Q: What surface does this binder cover, and what are the starting sequences?

A: It covers a patch of loops and a short helical stretch on a phosphotyrosine protein phosphatase I domain-containing protein from Micrococcales. It is a 92-residue minibinder that meets this patch with its third and fourth helices. All structures and binding effects here are computed, not measured.

Q: Take this as the target: MSRRSRRSVPPVAVLTVCTGNICRSPLAEQMLRMRLRDDPRFEIGSAGLHAVVGAPMDPDAATQLRAHGGDPAGLIGEQLADEHADAADLILTMTRGQRDEVVRRHPRAARRTFTLAEFAALAGSGDIDRAADPRAVIDQAGRSRSTVRLTEDQDVPDPIDATAEVHAVVASQIVGLVDTIVRTLR

And this as the starting binder, the first running best: MDLERLLGGEGTEEDVRLLEEYARRRYAAVARYADERDEAYYLNVMAYLPLIAANLRAGDEDLARFYWRQFVRAMRRFARALERMEERARRR

In silico complex, binder last:
């Protein structure tokens, strides 16, 4: 079996999305990269619905990323485009409103677009066969969407203009959701 | 400069130019006392201004107003960072 050409499976592309792409989605992106750093099956990126294009990570969000062991250097706001949505196997938004907007702009992405909380609930439930194939998990989550009922308090709120304490709570919320998602996708 | 007028949707492309010049001059005066956080506050302010101008030119009043609100918030944070950098400059 060695040395024969074997067509490799493309990496599973995961895209995190918020509005500005300088607070929540870069944090989620970096936590996913850190948790999956030794798993070549995944590629992780982020974008914004109305990005602060070219801006570095928000300084208060960057403080939280550092507190969780990440490095904000080189992170830059990037506008969500058709290319991102088309290439992504999984799109994870911070809020239901953002999910609905992604789907409105990119209807072909509807079955693979979830909030963090929505996907964590579906992926962590007993209803998903945790096969070794991450694409199968994502596909099952899309088919099982109606089995999860989200409430507004499960959205990851925008921490902008908030105290350091609120920033820390929001960051911990994102990290917890990411950890749940990673446990399922591995 | 009246930031409340910007929140009211009365900001113009001339306001964008004036704010850009103001922020650049204020930062340049104290930049040698800036740490990475201070620079990020400055760069965030500077990133909003071309987005505002582009949306004003395109006639997208709603998106221009959205970026104006974000800019005003960023500017207040930058103003506090300027105060800290100016205080460091006086202590030398």
């Amino acid at each position: 079996m060695s040395r024969r050409s074997r067509r490799s499976v493309p990496p599973v592309a995961v895209l995190t999305v918020c509005t500005g792409n300088i607070c929540r989605s870069p944090l989620a992106e970096q936590m996913l990269r850190m948790r999956l750093r030794d798993d070549p099956r995944f590629e992780i990126g982020s974008a914004g619905l109305h990005a602060v294009v070219g801006a570095p990570m928000d300084p208060d969000a960057a403080t939280q990323l550092r507190a969780h062991g990440g490095d904000p250097a080189g992170l830059i706001g990037e506008q969500l485009a058709d290319e991102h949505a088309d290439a992504a196997d999984l799109i994870l938004t911070m809020t239901r409103g953002q999910r609905d907007e992604v789907v409105r702009r990119h209807p072909r992405a509807a079955r693979r677009t979830f909030t963090l909380a929505e996907f964590a609930a579906l992926a962590g439930s007993g209803d998903i066969d945790r096969a070794a194939d991450p694409r199968a998990v994502i596909d099952q989550a899309g088919r099982s969407r109606s089995t999860v009922r989200l409430t507004e308090d499960q959205d990851v709120p925008d921490p902008i203009d908030a105290t350091a304490e609120v920033h820390a709570v929001v960051a911990s919320q994102i990290v917890g959701l990411v950890d749940t998602i990673v446990r399922t996708l591995r | 400069m009246d930031l409340e007028r910007l929140l009211g949707g009365e900001g113009t492309e001339e306001d964008v130019r004036l704010l850009e010049e103001y922020a650049r001059r204020r930062y340049a005066a104290v930049a040698r006392y800036a740490d990475e956080r201070d620079e990020a506050y400055y760069l965030n302010v500077m990133a909003y201004l071309p987005l505002i101008a582009a949306n004003l030119r395109a006639g997208d009043e709603d998106l221009a107003r959205f970026y104006w609100r974000q800019f005003v918030r960023a500017m207040r944070r930058f103003a506090r960072a300027l105060e800290r950098m100016e205080e460091r400059a006086r202590r030398r």

The first candidate changes binder alanine 47 to methionine, in helix 3, where the alanine rests against target Ala55. Compared with the running best, does it have improved binding?

A: No, predicted binding declines sharply. The candidate has no reliable pose, so its contacts are unknown. A long side chain may not fit where the helix lies so close to the target loop.

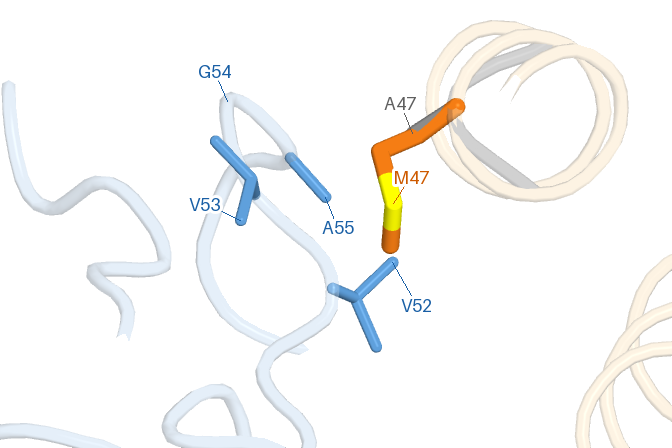
Alanine 47 to methionine, overlaid on the earlier pose, with the old side chain gray, the new one orange and target Val52, Val53, Gly54 and Ala55 blue. In every panel, a dashed line is a polar contact in that particular model; a bond that most other predictions lack is treated as absent in the text.

Q: Binder Leu51, in helix 3, leans on target Val52. If the binder carried leucine 51 to methionine, would binding get stronger?

A: No, it is predicted to weaken. Met51 only grazes target Ala51 and gives up the packing on Val52. Branched leucine probably fits this nonpolar spot better than flexible methionine does.

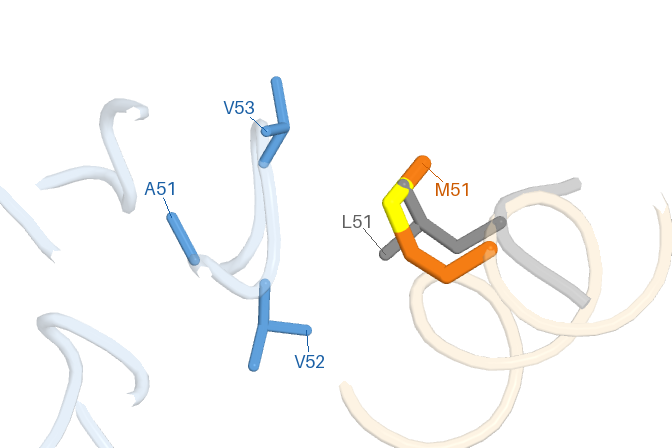
Leucine 51 to methionine, beside target Ala51, Val52 and Val53.

Q: Binder Arg24, in helix 2, has no lasting contact with the target. Is binding enhanced by arginine 24 to glutamate?

A: Yes, predicted binding is enhanced, and this candidate becomes the running best. Glu24 makes no lasting contact either, although binder Asn44 now settles against target Pro56. The charge reversal may act indirectly, but the contacts don't show how.

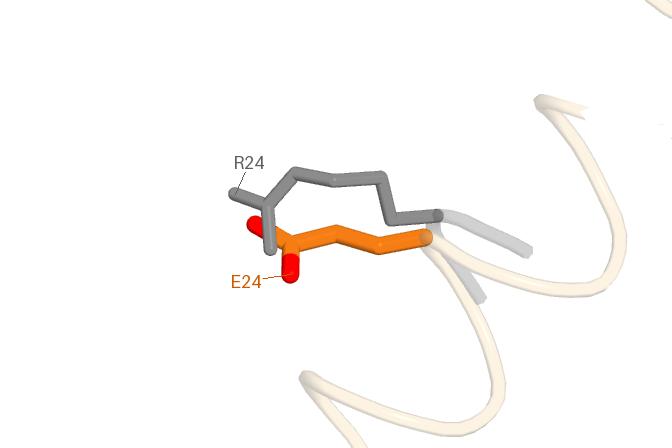
Arginine 24 to glutamate, with no target residue near enough to draw.

Q: Binder Gly8, in helix 1, also lies off the interface. Against the running best, does glycine 8 to arginine improve binding?

A: No, computed binding declines. Arg8 doesn't engage the target, and binder Asn44 loses its packing against target Pro56. Why such a distant edit has this effect is unclear.

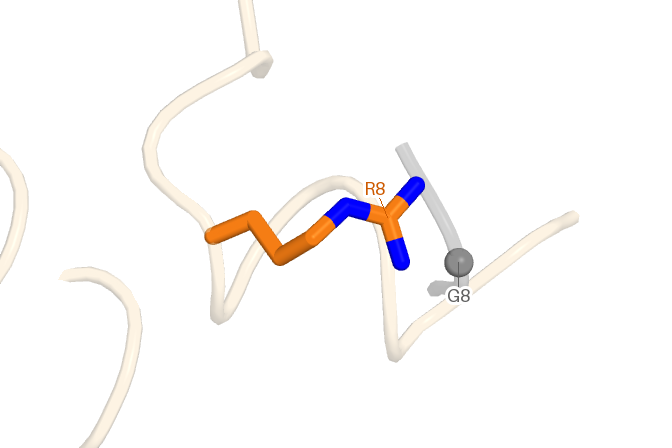
Glycine 8 to arginine, with the old binder overlaid on the new pose and no target residue in range.

Q: In helix 4, binder Leu63 lies against target His50. Would leucine 63 to glycine strengthen binding?

A: No, it is expected to weaken. Gly63 keeps no stable contact with the target. Removing the side chain likely uncovers part of the histidine ring, and glycine may also loosen the helix.

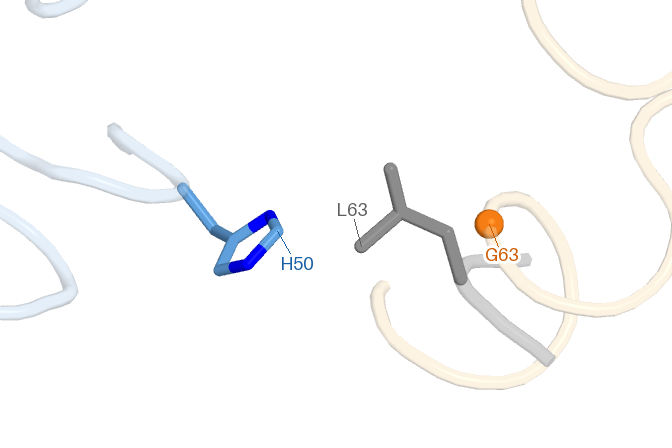
Leucine 63 to glycine, next to target His50.

Q: Binder Tyr67, in helix 4, touches target His50 and hydrogen bonds to the backbone of target Ala51. Does tyrosine 67 to arginine enhance binding?

A: No, modelled binding is diminished. Arg67 keeps the backbone hydrogen bond but loses the histidine contact, which suggests that the aromatic ring contributes something the bond alone cannot replace.

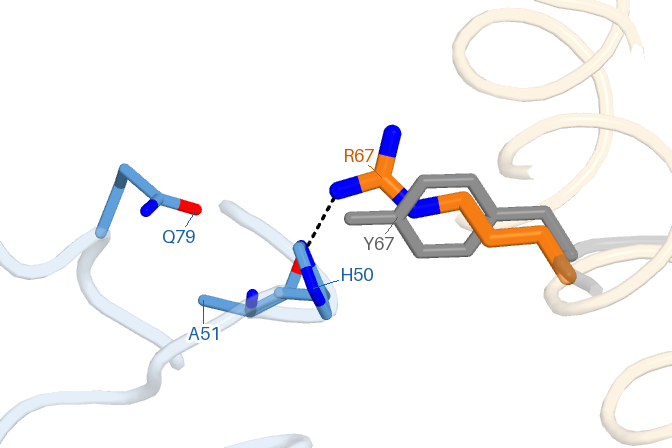
Tyrosine 67 to arginine, with target His50, Ala51 and Gln79.

Q: Binder Tyr41, in helix 3, covers target Pro59 and hydrogen bonds to target Asp60. Does tyrosine 41 to glutamine improve on the running best?

A: No, predicted binding declines. Gln41 merely brushes Pro59, and the hydrogen bond is gone. Glutamine can donate such bonds, but it seems to lack the reach, as well as a flat ring to lay over the proline.

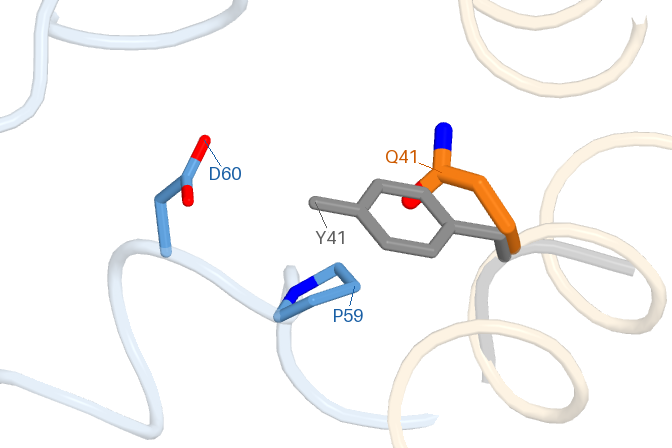
Tyrosine 41 to glutamine, facing target Pro59 and Asp60.

Q: Binder Arg73, in helix 4, presses against target Asp161 and forms a salt bridge with it. If the binder carried arginine 73 to glycine, would binding get stronger?

A: Yes, it is predicted to get stronger, and the edit joins Glu24 in the running best. Gly73 hardly reaches Asp161, so the contacts don't explain the gain. Perhaps holding the long arginine here costs more than its salt bridge returns.

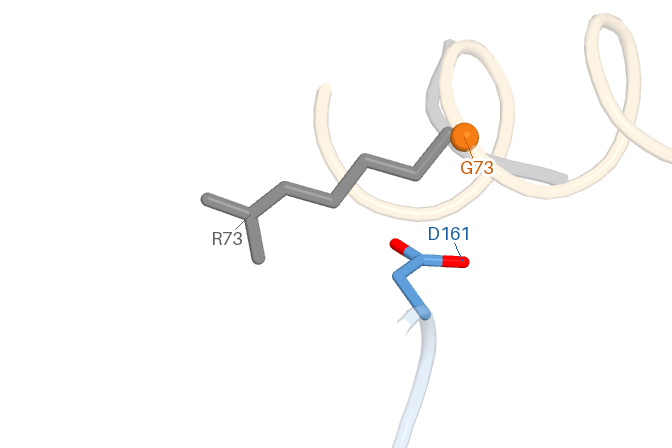
Arginine 73 to glycine, near target Asp161.

Q: Binder Gln70, in helix 4, has only a glancing contact with target Ile160. Is binding enhanced by glutamine 70 to arginine?

A: Yes, computed binding is enhanced, and the edit is carried forward with Glu24 and Gly73. Arg70 forms a salt bridge with target Asp158 and lies along Ile160. Binder Asn44 trades its packing on target Pro56 for a hydrogen bond to that residue's backbone, and binder Arg77 gains packing against target Asp161. Arginine plausibly suits the spot by offering a charged tip to the aspartate and a nonpolar stem to the isoleucine.

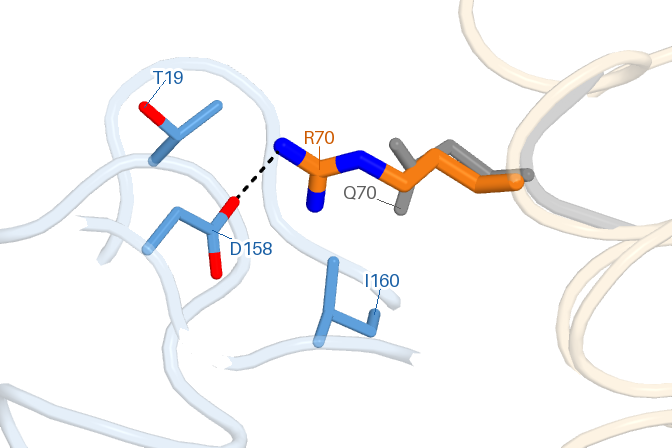
Glutamine 70 to arginine, among target Thr19, Asp158 and Ile160.

Q: Binder Leu51 now rests on both Val52 and Val53 of the target. Compared with the running best, does leucine 51 to phenylalanine improve binding?

A: No, predicted binding declines steeply. Phe51 still meets both valines, and binder Asn44 picks up target Pro59. However, binder Glu36 loses its salt bridge to target Arg66, and binder Arg77 its packing on target Asp161. The bulkier ring may shift the whole binder.

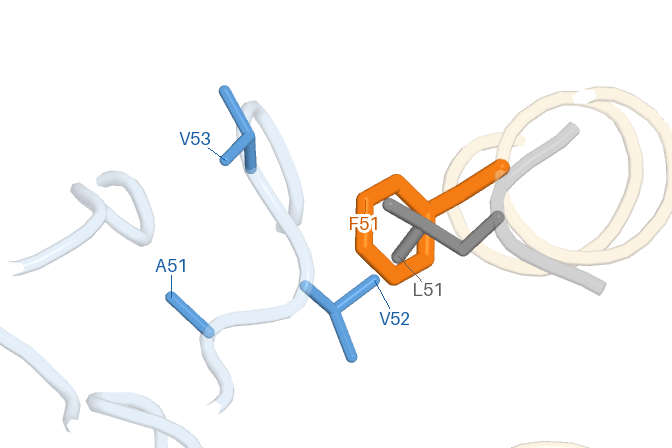
Leucine 51 to phenylalanine, beside target Ala51, Val52 and Val53.

Q: Binder Arg77, in helix 4, forms salt bridges with target Asp58, Asp60 and Asp161, and also lies against the last. Would arginine 77 to tyrosine make binding stronger?

A: No, it is expected to weaken. Tyr77 touches Asp161 and hydrogen bonds to its backbone, but the salt bridges disappear, as does the bond from binder Asn44 to target Pro56. This acidic cluster appears to need a positive partner.

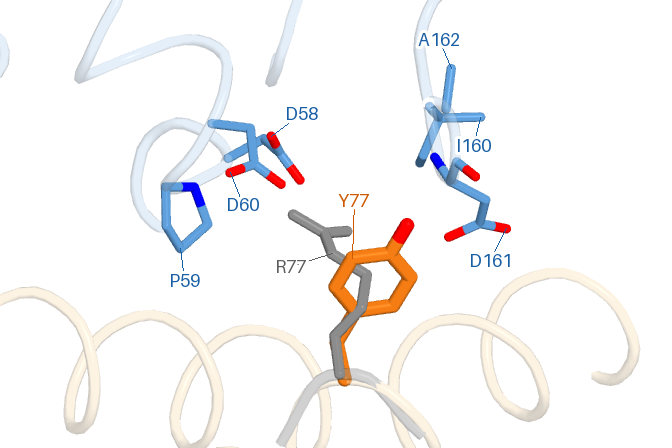
Arginine 77 to tyrosine, with target residues including Asp58, Asp60 and Asp161.

Q: Binder Ala47 still sits against target Ala55. Does alanine 47 to tyrosine enhance binding?

A: No, modelled binding is greatly diminished. Tyr47 spreads over target Gly54, Ala55 and Pro56, while binder Arg77 stops packing against target Asp161. The wider contact probably reflects crowding more than a better fit.

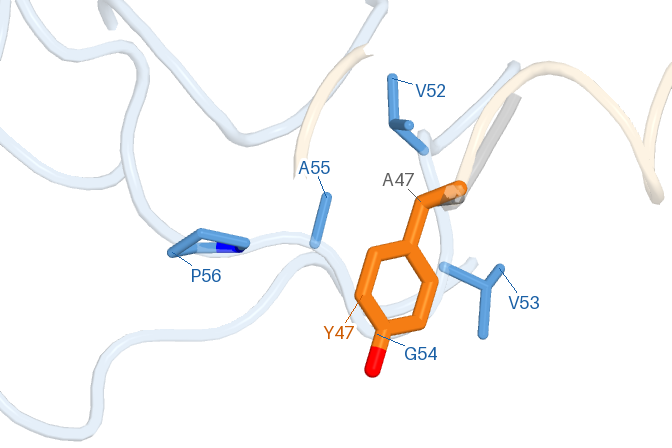
Alanine 47 to tyrosine, against target residues Val52 through Pro56.

Q: Binder Tyr41 retains its contacts with target Pro59 and Asp60. Does tyrosine 41 to alanine improve on the running best?

A: No, predicted binding declines. Ala41 scarcely meets Pro59 and cannot bond to Asp60. Binder Arg77 also loses its salt bridge to Asp60 and its packing on target Asp161. As with glutamine, the likely cost is the missing ring and hydroxyl.

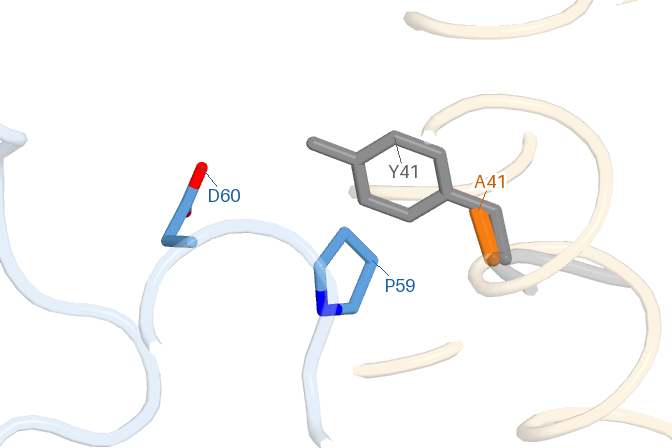
Tyrosine 41 to alanine, facing target Pro59 and Asp60.

Q: If the binder carried alanine 47 to tryptophan, replacing the methyl group that meets target Ala55, would binding get stronger?

A: No, it is predicted to weaken greatly. Trp47 contacts target Val53 through Pro56, and binder Asn44 reaches target Pro59. But binder Leu43 and Asn44 lose their hold on Pro56, binder Glu36 loses its bridge to target Arg66, and binder Arg70 ends up near the like charge of the target's Arg24. Together with methionine and tyrosine, this suggests that bulk here unseats helix 3.

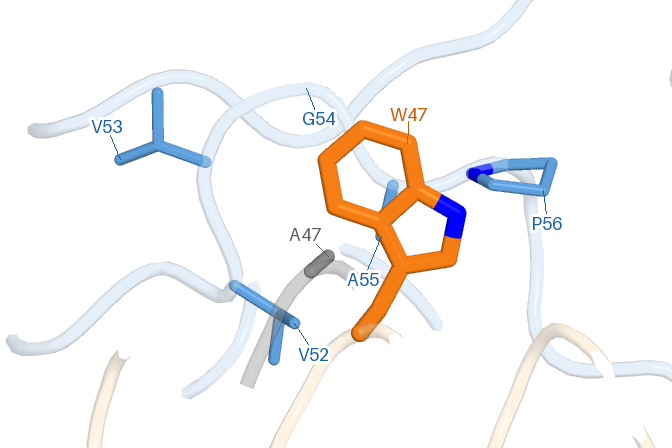
Alanine 47 to tryptophan, against target residues Val52 through Pro56.

Q: Binder Gly73 just skims target Asp161. Is binding enhanced by glycine 73 to asparagine?

A: No, computed binding is essentially unaltered, so glycine stays. Asn73 lies against Asp161 and hydrogen bonds to it, and binder Arg37 gains packing and a backbone hydrogen bond at target Pro59. Meanwhile, binder Arg70 and Arg77 lose their packing on target Ile160 and Asp161, respectively. The gains and losses may cancel.

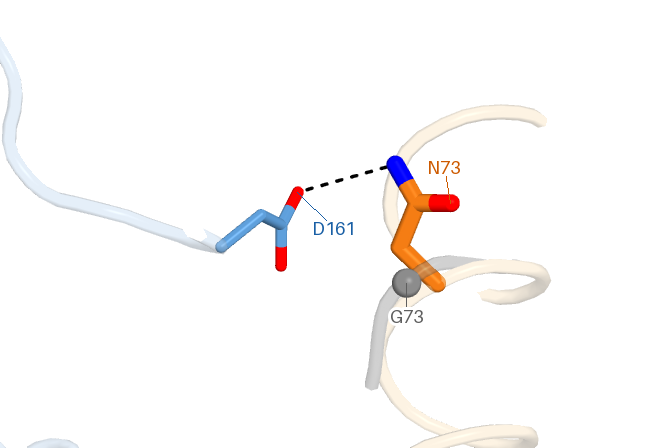
Glycine 73 to asparagine, near target Asp161.

Q: Binder Ala74, in helix 4, lightly touches target Asp161. Compared with the running best, does alanine 74 to asparagine improve binding?

A: No, predicted binding declines. Asn74 only grazes target Asp58, Ile160 and Asp161, and binder Arg77 loses its packing on Asp161. The larger polar group may disturb that arginine without making a firm contact of its own.

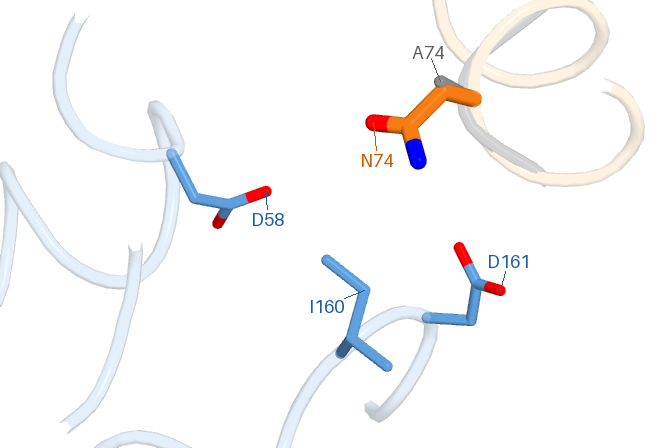
Alanine 74 to asparagine, with target Asp58, Ile160 and Asp161.

Q: Which design comes out best overall?

A: The one combining arginine 24 to glutamate, arginine 73 to glycine and glutamine 70 to arginine. It is predicted to bind far better than the starting design, and its interface is modelled with confidence.

Its sequence is: MDLERLLGGEGTEEDVRLLEEYAERRYAAVARYADERDEAYYLNVMAYLPLIAANLRAGDEDLARFYWRRFVGAMRRFARALERMEERARRR

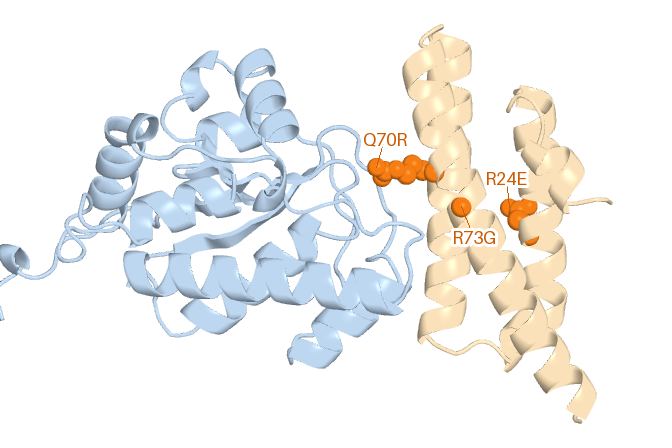
The final complex, with the target pale blue, the binder pale orange and the side chains that differ from the start as orange spheres.

Q: What does this target want from a binder?

A: Along helix 3, the predictions favor a close fit to the target loop: small Ala47 against target Ala55, branched Leu51 on target Val52 and Val53, and Tyr41 offering its ring to target Pro59 and its hydroxyl to target Asp60. Binder Glu36 and Arg37 add salt bridges, Asn44 a hydrogen bond, and Ala40, Leu43 and Tyr48 packing, though no candidate edits these.

Along helix 4, they favor nonpolar and aromatic cover for target His50, supplied by Leu63, Tyr67 and the untested Phe66. They also favor well-placed positive charge, with binder Arg70 at target Asp158 and binder Arg77 among target Asp58, Asp60 and Asp161. Not every salt bridge helps, since glycine or asparagine is preferred to arginine at binder position 73. Away from the interface, they favor binder Glu24 and Gly8 over arginines, for unclear reasons.

The predictions argue against bulk at binder position 47 and phenylalanine at 51 above all. They also disfavor methionine at 51, asparagine at 74, and giving up the leucine at 63, the rings at 41 and 67, or the charge at 77.